Interviewer: A methionine on a short strand, beside two acidic residues and near hydrophobic helices, marks this site on a PqqD family protein from Bacillota.

The target sequence is: MAIPFIMMSLDKPRKLRFGMGAMVEFEQLTGIKLMELNDEMSMDVCSKLLWIMLKQEDKELTLEKTCELIDEYAESITEVITAITKAIEAAFQKETNHPNVKPLKK

The starting nanobody is: QVQLQESGGGLVQAGGSLRLSCAASGRSIIIFRMGWYRQAPGKERELVATIGYFGFAKYADSVRGRFTIARDNAKNTVYLQMNSLNPEDTAVYYCNARDIFPGDSGPNDYWGQGTQVTVSS

How do they meet?

Designer: Every structure and binding effect here is predicted rather than measured. Numbering runs sequentially along each chain, with no antibody scheme. The binder's Tyr53, Phe54 and Phe101 gather around that methionine, target Met41. Binder Ile30, Ile31 and Phe56 lie against the helices, while Arg33 and Lys58 meet target Asp39.

Interviewer: What do I100R and F101M do in the binder's CDR3?

Designer: The variant ranks lower than the starting design, which remains the incumbent. Ile100 rests against target Asp39 and Glu40, and Phe101 against target Met41, Met43, Ile77 and Ile81. Arginine might seem suited to the acidic pair, but the variant has no reliable placement to show whether it gets there.

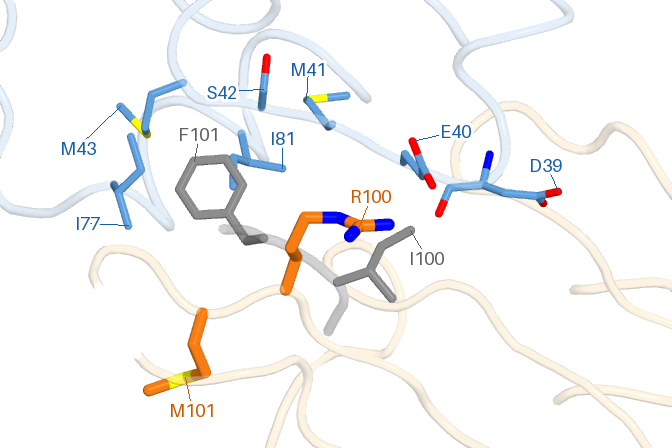
I100R and F101M are overlaid on the earlier pose, with old side chains gray, new ones orange, and target residues, including Asp39, Met41 and Ile81, blue. Only one of the repeated predictions is pictured each time, with dashes for its possible hydrogen bonds; a bond that most other predictions lack is treated as absent in the text.

Interviewer: And G52L with F54I, in CDR2?

Designer: This pair underperforms in silico. Gly52 grazes target Asn38, and Phe54 nestles among target Leu37, Met41 and Ile88. Leucine may crowd the loop, or isoleucine may fill the ring's space poorly, but the new binding geometry is uncertain.

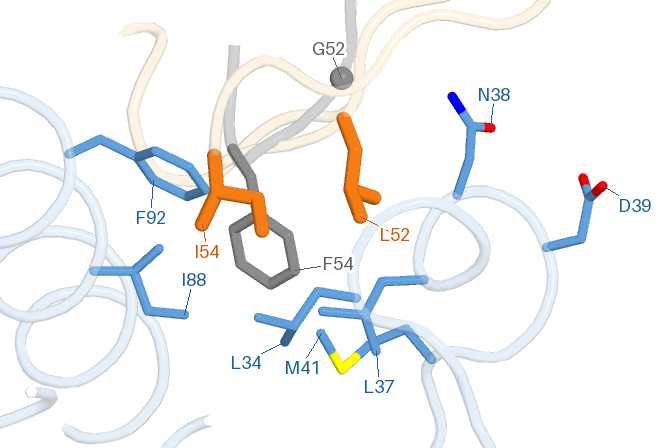
F54I and G52L appear with target Leu37, Asn38, Met41 and Ile88.

Interviewer: How about R33S and A57V?

Designer: That variant is expected to be a weaker binder. Arg33, in CDR1, leans on target Asp39, while Ala57 only brushes target Asn100. Removing a positive charge beside an acid could be the cost, though no dependable structure confirms it.

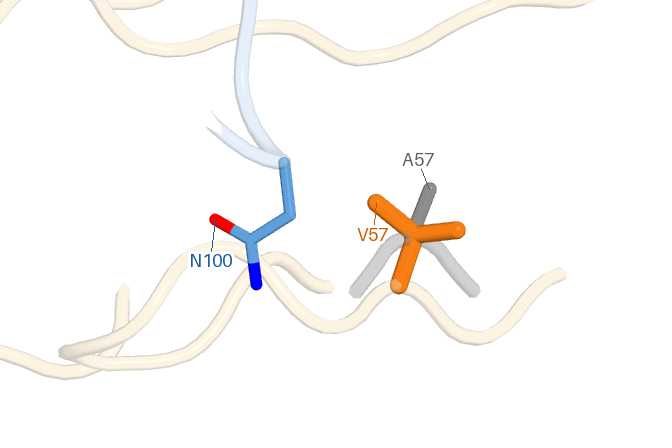
A57V is shown with target Asn100.

Interviewer: What comes of R27N, Y53I and I100A, one in each CDR?

Designer: The variant ranks higher and becomes the incumbent. Ile100's contacts with target Asp39 and Glu40 give way to a backbone hydrogen bond between Ala100 and target Met41, so a smaller side chain may let the main chains approach. Ile53 keeps tyrosine's backbone bond to target Asn38 and now lies against that residue instead of Met41. Position 27 still just skims target Thr78. As the binder shifts, its Pro102 reaches target Glu40. No substitution can take sole credit.

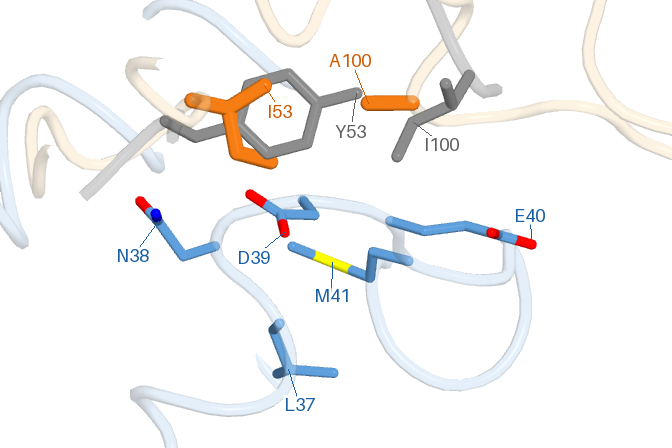
Y53I and I100A are drawn beside the target stretch from Leu37 to Met41.

Interviewer: On that background, what about R33Q, G55E and F101W?

Designer: They rank far lower. In the incumbent, Arg33 meets target Asp39, Gly55 lies near target Asn38, and Phe101 fits against target Met41, Cys46 and Ile81. The variant cannot be placed with confidence. A more negative binder may suit the acidic strand poorly, and tryptophan may be too bulky.

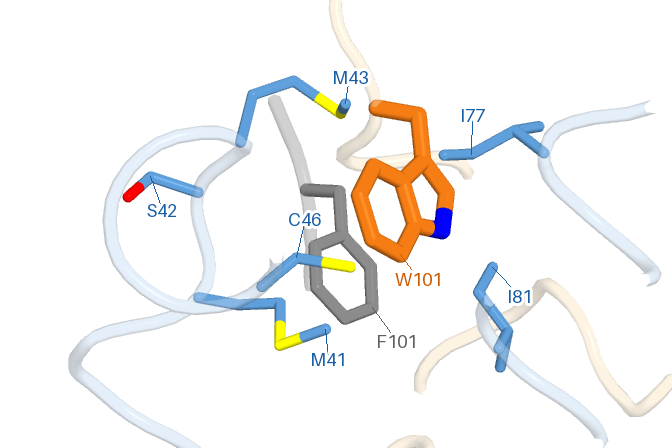
F101W is shown with target Met41, Met43, Cys46 and Ile81.

Interviewer: And the serine substitutions I51S and A100S?

Designer: The ranking is essentially unchanged, so the incumbent stays. Ser100 preserves alanine's backbone bond to target Met41, consistent with a small residue sufficing there. Position 51 goes from no stable contact to grazing target Asn38. The shifted binder gains a hydrogen bond from its Thr50 to target Asn38 but loses some CDR1 packing, perhaps an even trade.

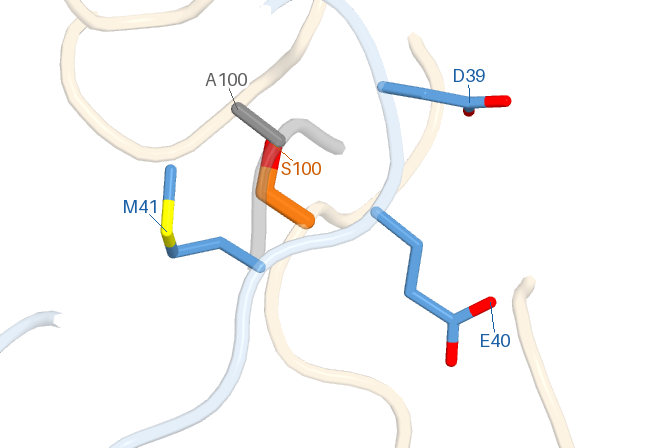
A100S appears beside target Asp39, Glu40 and Met41.

Interviewer: How do A57I and F101L fare?

Designer: They underperform in silico. Leu101 touches target Ile77 and Ile81 but gives up the ring's contacts with target Met41 and Cys46, suggesting that leucine cannot span the same hydrophobic patch. Ile57 adds only a faint touch on target Asn38, where alanine has no lasting contact.

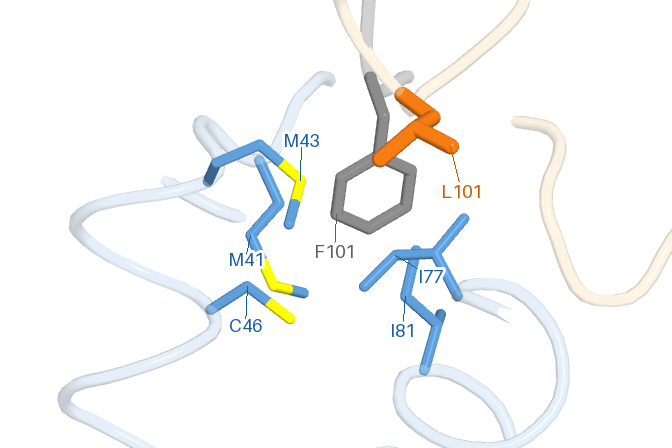
F101L is drawn with target Met41, Cys46, Ile77 and Ile81.

Interviewer: What about R33H, I51L and A100R?

Designer: A much weaker binder is expected. Arg33's contact with target Asp39 and Ala100's backbone bond to target Met41 are both at stake, while Ile51 has no regular partner. No trustworthy pose emerges, but this result again fits arginine being too large for position 100.

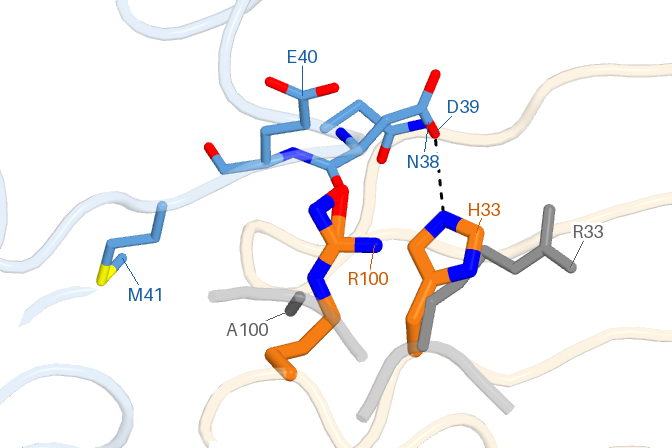
A100R and R33H appear with target Asn38 through Met41.

Interviewer: And F56Q with P102F?

Designer: This variant ranks far lower. Phe56 covers target Met35, Asn38 and Phe92, and Pro102 sits against target Glu40. Polar glutamine probably replaces the ring poorly, and losing proline may loosen CDR3, although the variant's own contacts are unresolved.

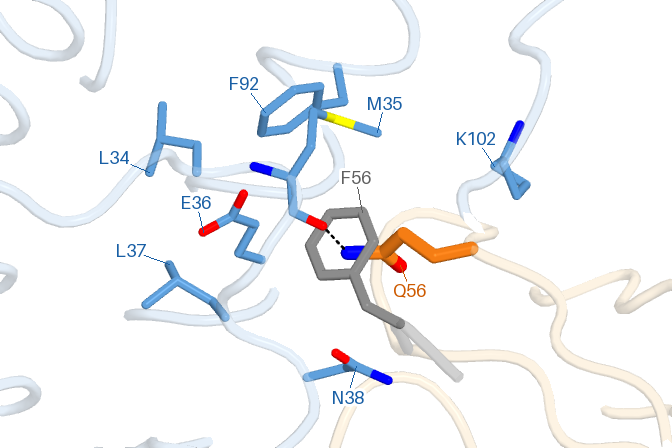
F56Q is shown with target Met35, Asn38 and Phe92.

Interviewer: What happens with S28R and G55V?

Designer: The pair underperforms in silico. Arg28 loses serine's slight touch on target Thr78. Val55 reaches target Glu89, whereas glycine only skirts target Asn38 and Leu104. The binder moves, and its Ile53 and Phe54 stop packing against target Asn38. Despite new hydrophobic contacts, valine may distort a turn that favors glycine.

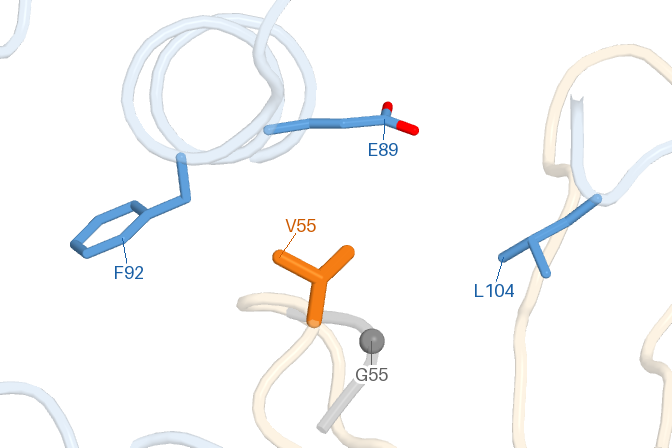
G55V is drawn with target Glu89, Phe92 and Leu104.

Interviewer: How about F54H, F56Y and F101L together?

Designer: They rank far below the incumbent. The original rings cover much of the target's hydrophobic surface, including Leu34, Met35, Met41, Ile81 and Phe92. Added polarity in CDR2 and a smaller side chain in CDR3 plausibly spoil that fit, but there is no reliable pose to inspect.

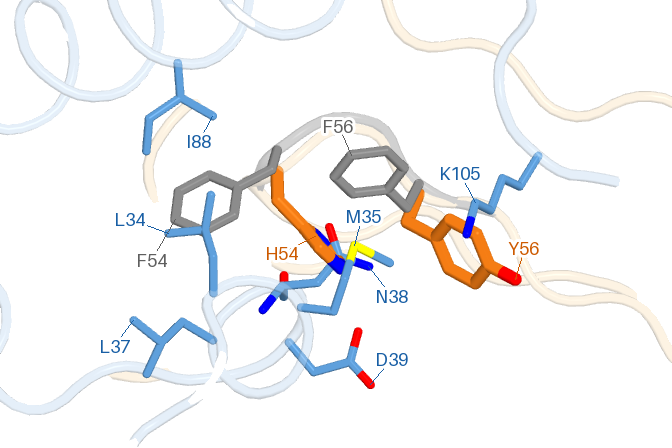
F54H and F56Y are overlaid on the earlier pose, with target Leu34, Met35, Leu37 and Ile88.

Interviewer: And I30T with I53R?

Designer: The variant is expected to be a weaker binder. Arg53 keeps isoleucine's contacts with target Asn38 and adds hydrogen bonds to the target backbone at Leu37 and Asp39. However, the binder shifts and Ala100 loses its bond to target Met41, while Thr30 retains target Thr85 but lets go of Thr82. The new bonds apparently do not repay those losses.

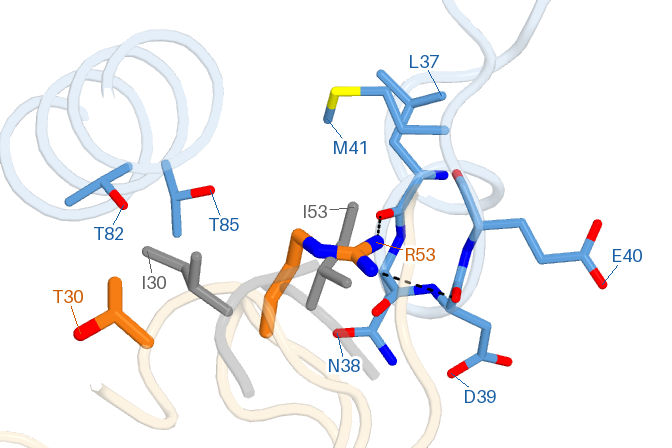
I53R and I30T appear with target Leu37, Asn38, Asp39, Thr82 and Thr85.

Interviewer: What do D99E and G103S do in CDR3?

Designer: They outperform the incumbent in silico and are carried forward. Glu99 just reaches target Asp39, where aspartate has no steady contact, and position 103 has no consistent partner before or after. The pose shifts, but the contacts do not explain the gain.

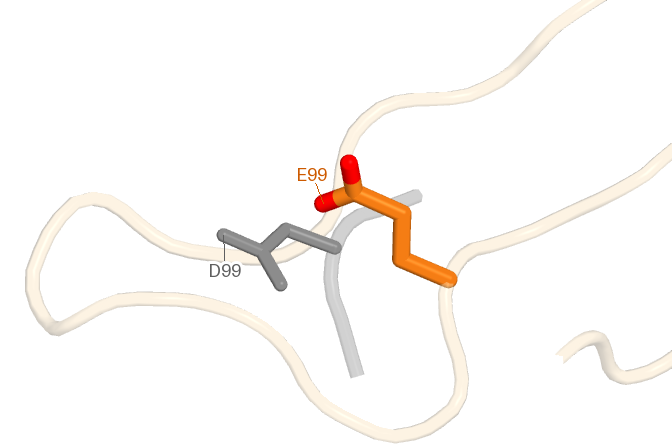
D99E is shown with no target residue near enough to draw.

Interviewer: From there, what about G52N and F56S?

Designer: That variant ranks far lower. Gly52 lies at the edge of target Asn38 and Asp39, where a side chain may not fit. Serine is probably too small and polar to replace Phe56 against target Met35 and Phe92. The pose is uncertain, and either substitution could be responsible.

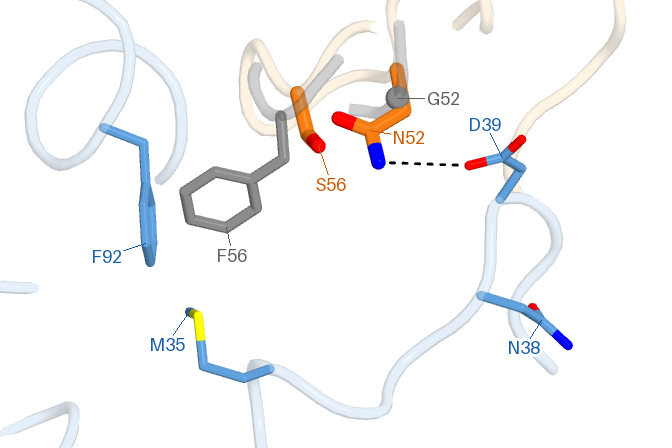
F56S and G52N are drawn with target Met35, Asn38, Asp39 and Phe92.

Interviewer: How does the combination of I31L, F54A and P102S fare?

Designer: It underperforms in silico. Ala54 keeps target Leu37 and Phe92 but loses the ring's reach to Leu34, Asn38, Met41 and Ile88. Leu31 touches target Thr82 as well as Ile81, and Ser102 exchanges proline's contact with target Glu40 for a backbone bond to Met41. Those gains seem insufficient to offset the missing ring.

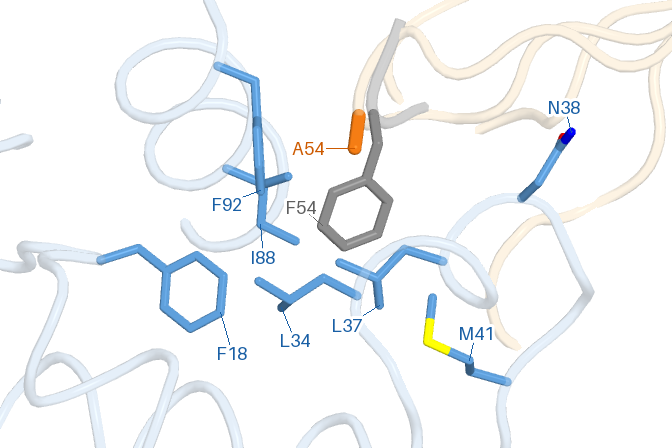
F54A appears among target Leu34, Leu37, Met41, Ile88 and Phe92.

Interviewer: And I31Q, F56Y and P107M?

Designer: The expectation is a much weaker binder. Tyr56 keeps the backbone hydrogen bond to target Asn38 but leaves Met35 and Phe92 for Glu36, perhaps because its hydroxyl prefers polar surroundings. Gln31 loses target Ile81. Met107 meets target Glu40 more fully than proline does, while the binder's framework Asn73 loses its hydrogen bond to target Glu89.

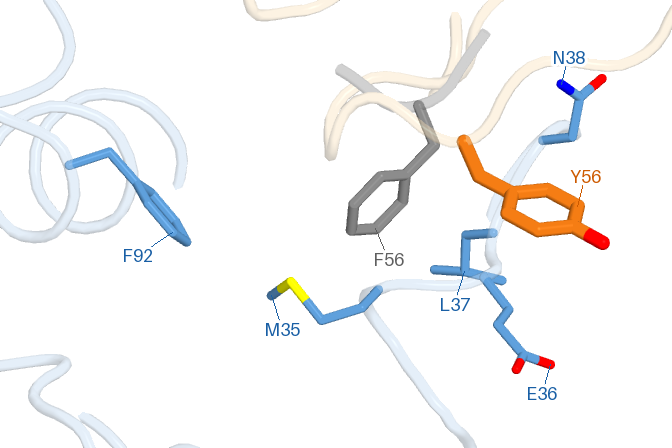
F56Y is shown with target Met35, Glu36, Asn38 and Phe92.

Interviewer: What about I31D with P107R?

Designer: This variant ranks higher and becomes the incumbent. Where proline hardly reaches target Glu40, Arg107 forms salt bridges with both Asp39 and Glu40. In the shifted pose, binder Arg33 also forms one with target Asp39. Asp31 largely gives up target Ile81, but binder Ile30 moves onto it. Charge pairing is a plausible reason for the gain, though neither substitution is tested alone.

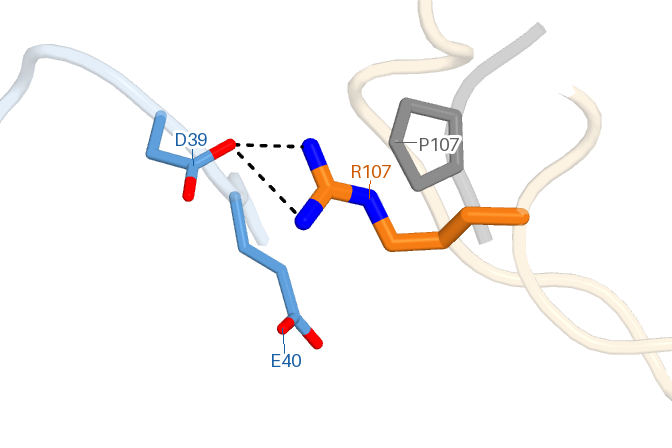
P107R is drawn beside target Asp39 and Glu40.

Interviewer: Which design is best overall?

Designer: This incumbent, carrying R27N, I31D, Y53I, D99E, I100A, G103S and P107R. It ranks far higher than the start, and its interface is predicted with confidence.

Its sequence is: QVQLQESGGGLVQAGGSLRLSCAASGNSIIDFRMGWYRQAPGKERELVATIGIFGFAKYADSVRGRFTIARDNAKNTVYLQMNSLNPEDTAVYYCNAREAFPSDSGRNDYWGQGTQVTVSS

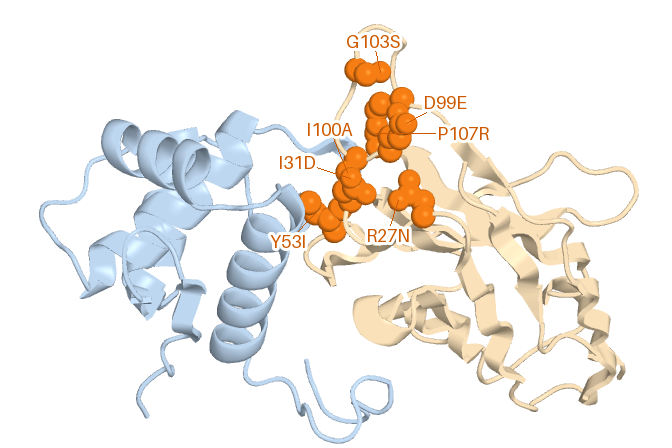
The final complex shows the target in pale blue and the binder in pale orange, with side chains that differ from the start as orange spheres.

Interviewer: So what does this target want from a binder?

Designer: The predictions favor a core of phenylalanines. Binder Phe54 sits among target Met41, Leu49, Ile84 and Ile88, Phe56 covers target Leu34, Met35 and Phe92, and Phe101 meets target Met41, Cys46 and Ile81. The binder's Ile30 and Ile53 extend that hydrophobic cover. Along the strand, the predictions favor a small residue at binder position 100, alanine or serine, whose backbone bonds to target Met41, and arginines at 33 and 107 facing the target's acidic Asp39 and Glu40.

Because the substitutions come in groups, these preferences are inferences. The things to avoid appear to be replacing any core phenylalanine, even with another aromatic, adding side chains at binder Gly52 or Gly55, removing Arg33, and placing arginine at 53 or 100. Positive charge seems useful where it can reach the acids while leaving the rings and the backbone pairing in place.